# Side-chain substitutions in a minibinder against a Myroides DUF4313 protein

A loop tyrosine, touched by both interface helices of the starting binder, was the most distinctive residue of this site on the DUF4313 domain-containing protein from Myroides. The binder was a 93-residue miniprotein. All structures and binding outcomes described here were computed, and none was measured.

Target sequence: MPMKKKLRTLRVDNSEYLYSIGGTYIADTEESIFIMRIFVDKYSKYALFVHFRVLDDYYVGNPLNHGVLLYNTALEKEIVVNLNRPLFIRLALDYGLEQGWRPTKERLELDGLDLLVQHGYQIDKLLKKTYSK

Starting binder sequence: SAEDRRNQIEALLRAQAFHKQMRALIAHPDSFTPGQRAKLILNMGLFLEHVQEVVVDPEVKRVADPARFARLAAAGDLEGMARQFERLVEALQ

Computed backbone of the complex, before any changes:
């Protein structure tokens, strides 16, 4: 399931960031990971990675890549979430900066499901159901 | 009902994804192995059966027609399969 990565630009105030979207599939658990990679030009080794590990959709693959309907408790309505939209890339960037990411100094990896929960999204239907008490 | 609306929106999102994948196969057949092509077509057919079960709108059920899709698949008619899904997307909107 190869995807060609395309670098795109995100401008925030006087700063410019590059980003790419990637993903991988985990056959053992039937999960997929949507991966945002954000960095400053010439500092790609210090990239911010935000990973969204979710159940793969039987029909079409990663639901966050194609669009999935999630309830948002803060907005009190259901929203179609597609992580390819620039809104979500900007939210991931802001999250990394708030967590202390230093684009010229260090690589940082963050859990993107925490980002979604922070913004009010219920994610239960994206997760593998557990049968332990 | 709210559940019927959710089912229709979720069907729309998946139908759009399948339509896009079939158009990619038509445009870039070298990008798909024979197994990937067969799996895409199989999953599209199974999805149409799912739409028949969960979506209540009669026009959507008429367009989703799994038997028609199976005939197009047997004929190797990729463009026909893509157009059925295009019409399905339109009906779901």
């Amino acid at each position: 399931m190869p995807m060609k990565k395309k670098l795109r630009t995100l401008r925030v105030d006087n700063s410019e960031y590059l980003y790419s979207i990637g993903g991988t599939y985990i056959a053992d658990t039937e999960e997929s990971i949507f991966i945002m990679r954000i960095f400053v030009d010439k500092y790609s080794k210090y990239a911010l990675f935000v990973h969204f590990r979710v159940l793969d959709d039987y029909y079409v693959g990663n639901p966050l890549n194609h669009g999935v309907l999630l309830y948002n408790t803060a907005l009190e309505k259901e929203i179609v979430v597609n992580l390819n939209r620039p809104l979500f890339i900007r939210l991931a960037l802001d999250y990394g900066l708030e967590q202390g990411w230093r684009p010229t100094k260090e690589r940082l990896e963050l859990d993107g499901l925490d980002l979604l929960v922070q913004h009010g999204y219920q994610i239960d239907k994206l997760l593998k159901k557990t049968y332990s008490k | 009902s709210a559940e019927d609306r959710r089912n229709q929106i979720e069907a729309l999102l998946r139908a759009q994804a399948f339509h896009k994948q079939m158009r990619a196969l038509i445009a870039h057949p070298d990008s798909f192995t024979p197994g990937q092509r067969a799996k895409l077509i199989l999953n599209m057919g199974l999805f149409l059966e799912h739409v028949q079960e969960v979506v209540v709108d009669p026009e959507v059920k008429r367009v989703a027609d799994p038997a028609r899709f199976a005939r197009l698949a047997a004929a190797g008619d990729l463009e026909g399969m893509a157009r059925q899904f295009e019409r399905l997307v339109e009906a779901l909107q």

The tyrosine, Y59, lay in a target loop with D57, Y58 and V60. The target also presented the strand residues V68, L69, E78 and V80, the helical residues H66 and K125, and the N-terminal M1. Below, target residues are labelled as such, and all others belong to the binder. Each round was made from, and compared with, the working design, meaning the best sequence up to that point.

## 1. L13V

L13V was predicted to be strongly deleterious. On helix 1, L13 had rested against target V68 and V80, whereas the variant could not be placed reliably on the target. Valine is shorter and less favorable in helices, so it may have failed to reach this hydrophobic patch.

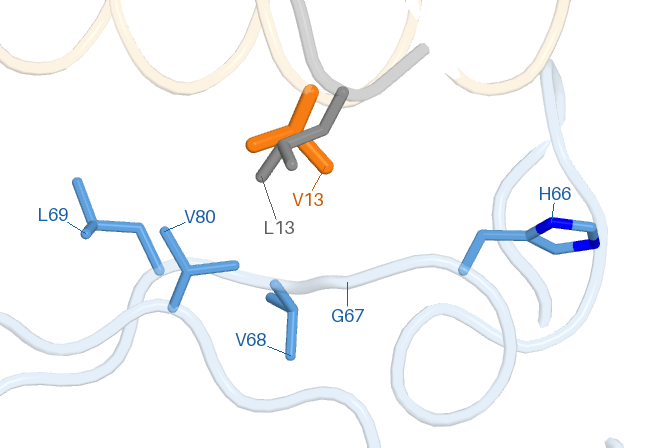
L13V near target V68 and V80, with the old side chain in gray, the new one in orange and target residues in blue. Dashes in these pictures mark polar contacts in a single prediction; the description keeps to bonds found in a majority of the models.

## 2. R6E

R6E was expected to hurt binding severely. R6, early in helix 1, had lain against target L69 and formed a salt bridge with target E78. The variant's binding mode was uncertain, but reversing the charge plausibly turned attraction into repulsion.

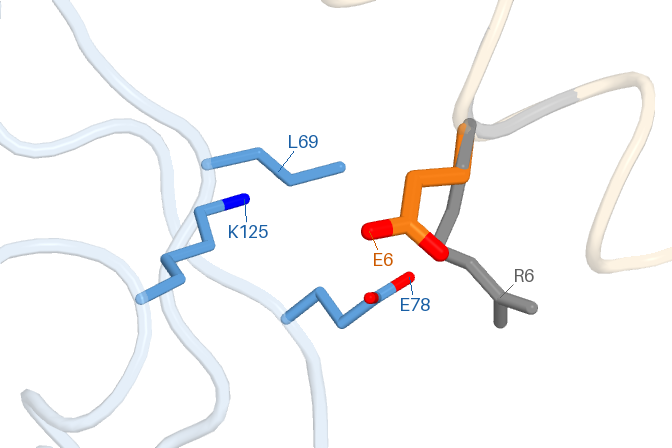
R6E, overlaid on the earlier design's pose, with target L69, E78 and K125.

## 3. F18L

F18L was predicted to be beneficial and entered the working design. Leucine at this helix 1 position contacted target Y59 and V60, as phenylalanine had, while R14 lost its contact with target Y59. The smaller side chain may have fitted the loop more comfortably, although the contacts did not explain the gain.

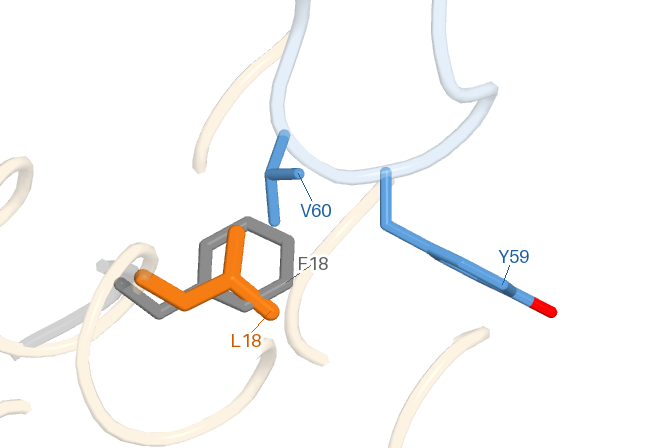
F18L beside target Y59 and V60.

## 4. N43R and L46A

Together, N43R and L46A were predicted to stabilize the complex greatly, and both were carried forward. On helix 2, N43 had only grazed target Y58 and Y59; arginine lay against both and hydrogen-bonded to the backbone of target Y58. Alanine largely gave up the contact that L46 had made with that tyrosine. Arginine's reach and the room left by alanine may both have contributed.

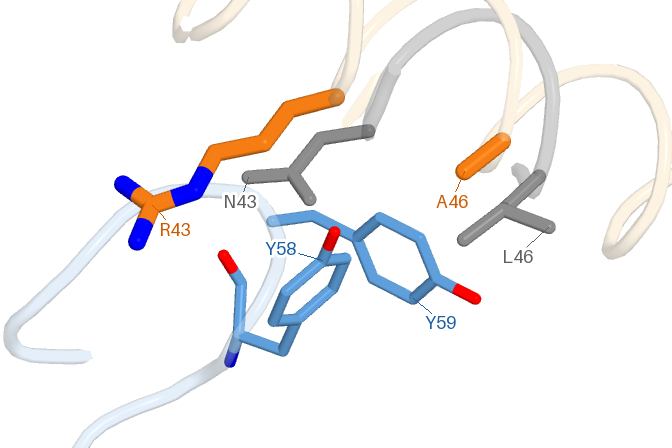
N43R and L46A with target Y58 and Y59.

## 5. I9V and R14W

The variant carrying I9V and R14W, both on helix 1, was predicted to bind more weakly. Position 9 still touched target L69. Tryptophan extended the contacts of position 14 to target P63 and V68, but replaced the salt bridge to target D57 with a hydrogen bond, and L18 lost target V60. The added surface may not have repaid the lost charge pair.

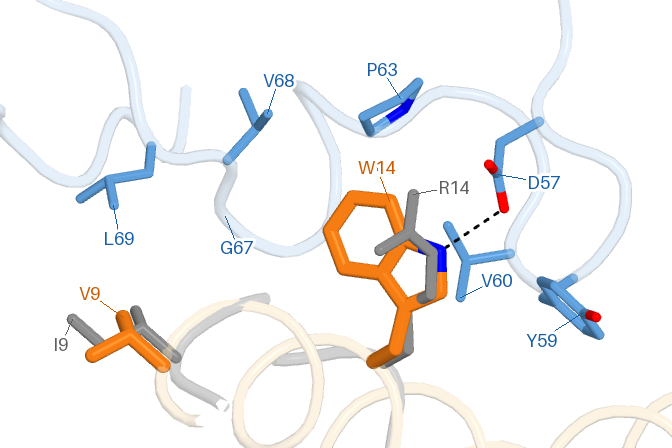
R14W and I9V among target D57, Y59, V60, P63, V68 and L69.

## 6. A17N and Q21I

A large destabilization was predicted for A17N with Q21I. These helix 1 positions kept their partners: target V60 and H66 for residue 17, and target M1 for residue 21. However, L13 lost target V68 and R43 lost its packing against target Y59, suggesting that the new side chains shifted the binder.

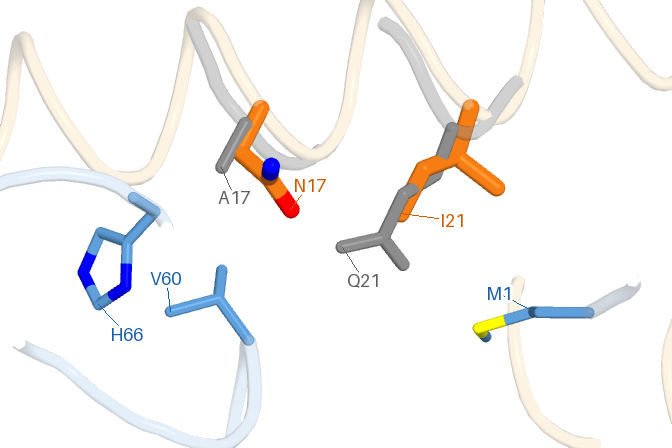
A17N and Q21I with target M1, V60 and H66.

## 7. F32W and F47E

F32W with F47E was expected to hurt binding badly. F32, in a loop, had touched target M1, and F47 on helix 2 had met target Y59. No dependable complex emerged. A carboxylate is a poor replacement for a ring against tyrosine, though the bulkier tryptophan could also have been responsible.

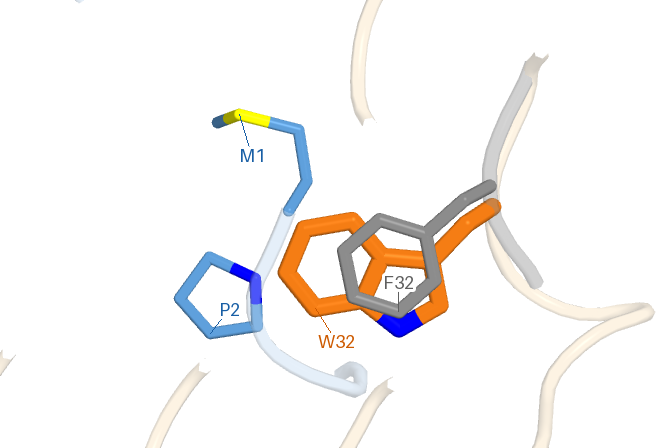
F32W near target M1 and P2.

## 8. E10V

E10V was predicted to weaken binding sharply. E10 on helix 1 had formed a salt bridge with target K125, while valine made no persistent contact. This single substitution suggested that the acid mattered, although valine's low helix propensity may have added to the cost.

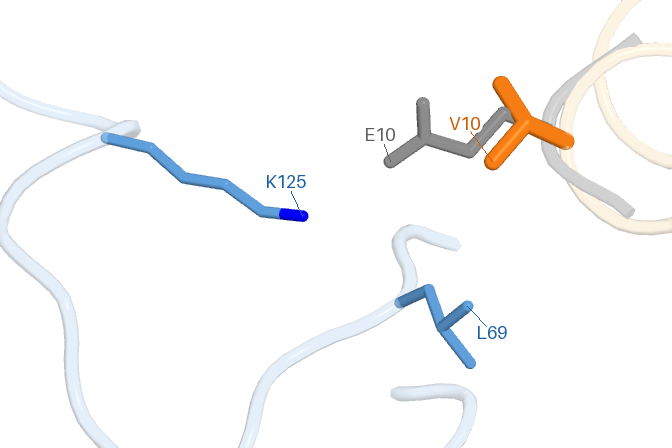
E10V with target L69 and K125.

## 9. R6H and E10Y

Combining R6H and E10Y was predicted to be highly deleterious. The original residues had paired with target E78 and K125, respectively, and the variant had no well-defined placement. Tyrosine and a mostly neutral histidine presumably could not replace those salt bridges.

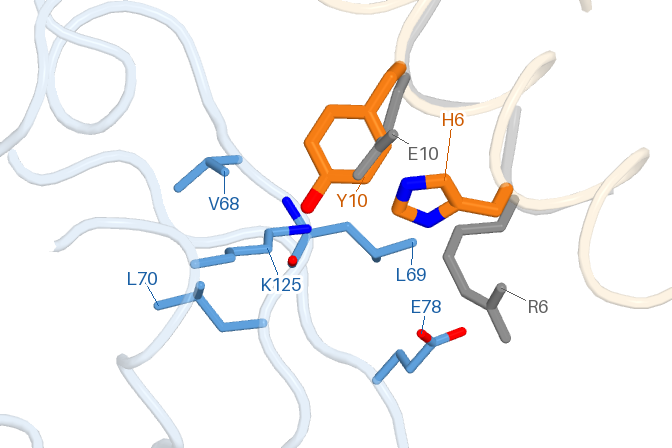
E10Y and R6H, overlaid on the earlier design's pose, with target V68, L69, E78 and K125.

## 10. A17F and Q21R

A17F with Q21R was predicted to destabilize the complex. Phenylalanine still met target V60 and H66, but arginine did not keep the contact with target M1. Packing was also lost between L13 and target V68, L18 and target V60, and R43 and target Y59. As in round 6, enlarging residue 17 may have pushed neighboring side chains away.

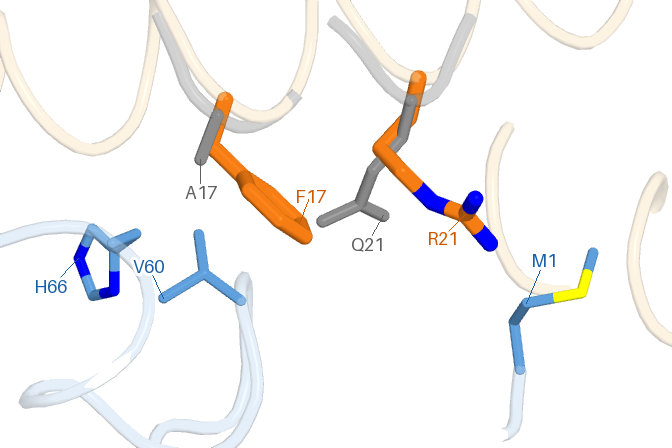
A17F and Q21R with target M1, V60 and H66.

## 11. R14Q and R43Y

Much weaker binding was predicted for R14Q with R43Y. The arginines had held the target loop from separate helices, R14 through its salt bridge to target D57 and R43 through the backbone of target Y58. The variant could not be positioned with confidence, perhaps because both anchors changed at once.

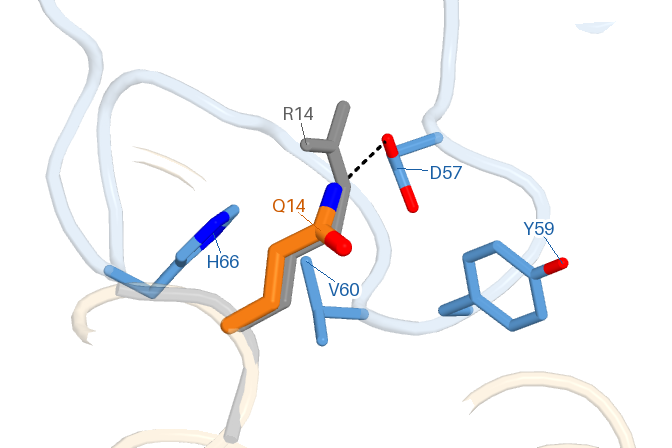
R14Q with target D57, Y59, V60 and H66.

## 12. F32E and H50F

F32E with H50F was predicted to be neutral, and neither was retained. Glutamate still touched target M1, and phenylalanine on helix 2 met target Y59 as histidine had. Both positions appeared tolerant, unless opposing effects cancelled.

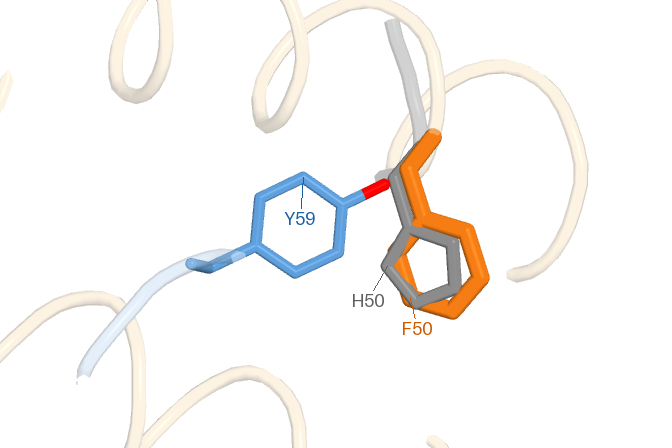
H50F beside target Y59.

## 13. R43A and F47Y

The pair R43A and F47Y was expected to hurt binding. Alanine lost the backbone hydrogen bond and only brushed target Y58 and Y59, while Y47 preserved the contact with target Y59. Q21 gained packing and a hydrogen bond with target H66, and F32 reached target P2, but these apparently did not compensate.

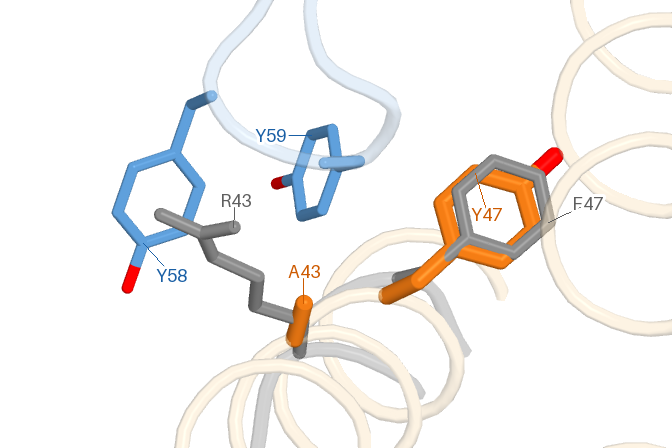
R43A and F47Y with target Y58 and Y59.

## 14. R14F and L18M

R14F with L18M was predicted to destabilize the complex substantially. Phenylalanine still lay against target D57, Y59 and V60 but could form no salt bridge. Methionine kept target Y59 and lost target V60, and R43 no longer rested against target Y59. An uncharged ring beside the target's aspartate was one plausible cost.

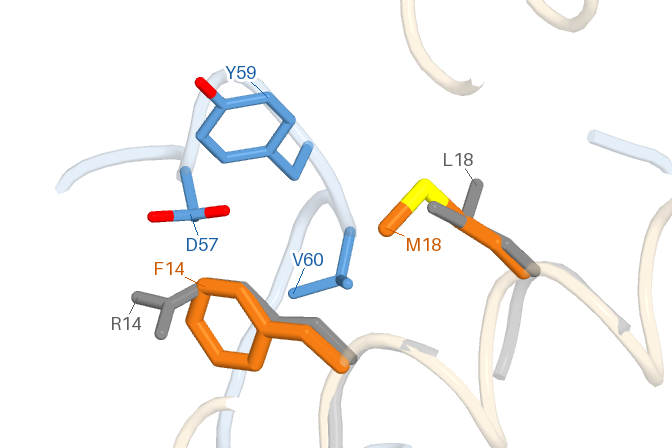
R14F and L18M with target D57, Y59 and V60.

## 15. E10D and R14K

E10D with R14K was predicted to leave binding essentially unchanged, so the working design stood. Lysine kept the salt bridge to target D57 and contact with target V60, though not with target Y59. The shorter aspartate only skimmed target L69 and K125. Both charges were conserved, suggesting that negative charge at position 10 sufficed without a close salt bridge.

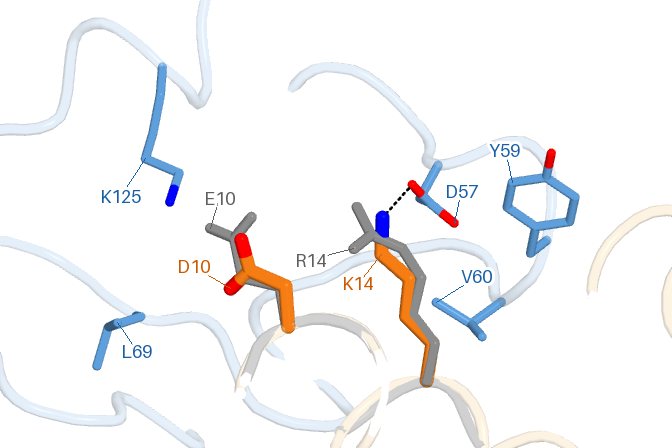
R14K and E10D with target D57, Y59, V60, L69 and K125.

## 16. L13E and R43H

L13E with R43H was predicted to be severely deleterious. No reliable arrangement replaced the contacts of L13 with target V68 and V80 or of R43 with target Y58 and Y59. A charge facing two valines was probably unfavorable, and histidine lacked arginine's reach.

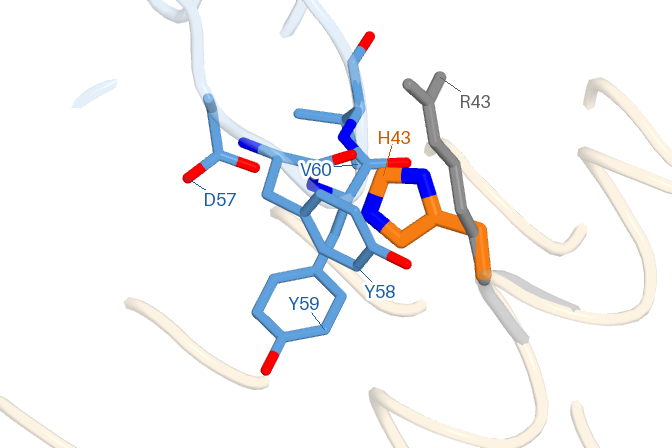
R43H, overlaid on the earlier design's pose, with target D57, Y58, Y59 and V60.

## 17. A24D and R43N

With A24D and R43N, the binder was predicted to bind more weakly. On helix 1, A24 had just reached target M1, whereas aspartate made no lasting contact. Asparagine touched target Y59 and hydrogen-bonded to its backbone, but lost target Y58. This was consistent with a benefit from arginine spanning both tyrosines, although A24D may have contributed.

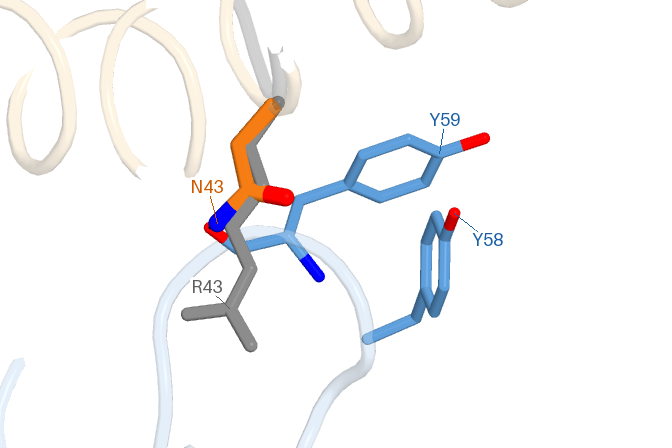
R43N with target Y58 and Y59.

## 18. L18W

L18W was expected to hurt binding greatly. L18 had fitted against target Y59 and V60, and the variant's placement was unresolved. The predicted order of leucine, phenylalanine and then tryptophan suggested limited room here.

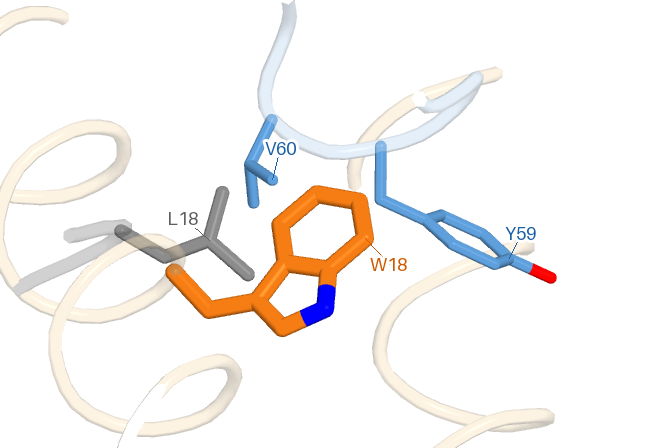
L18W beside target Y59 and V60.

## Final design and preferences of the target

The best design came from round 4 and carried F18L, N43R and L46A. It was predicted to bind much more tightly than the starting binder, with a confidently modelled interface.

Final binder sequence: SAEDRRNQIEALLRAQALHKQMRALIAHPDSFTPGQRAKLILRMGAFLEHVQEVVVDPEVKRVADPARFARLAAAGDLEGMARQFERLVEALQ

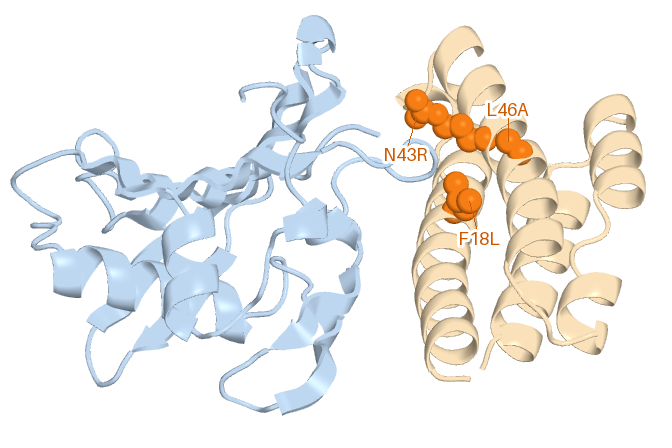
The final complex, with the target in pale blue, the binder in pale orange and side chains that differ from the start as orange spheres.

Around the target's tyrosine loop, the predictions favored leucine over larger rings at position 18, and arginine at 43, accompanied by alanine at 46, to reach both tyrosines and the backbone of target Y58. Rings at 47 and 50 completed the contacts with target Y59. Along helix 1, they favored leucine at 13 against target V68 and V80, a small residue at 17, and complementary charges: arginine at 6 for target E78, an acid at 10 for target K125, and arginine or lysine at 14 for target D57.

The predictions disfavored removing or reversing those charges, shortening residue 13, placing acids at 13 or 47, and adding bulk at 17 or 18. The preferences at 14, 17, 43, 46, 47 and 50, and that against an acid at 13, rested on paired substitutions and were therefore less certain.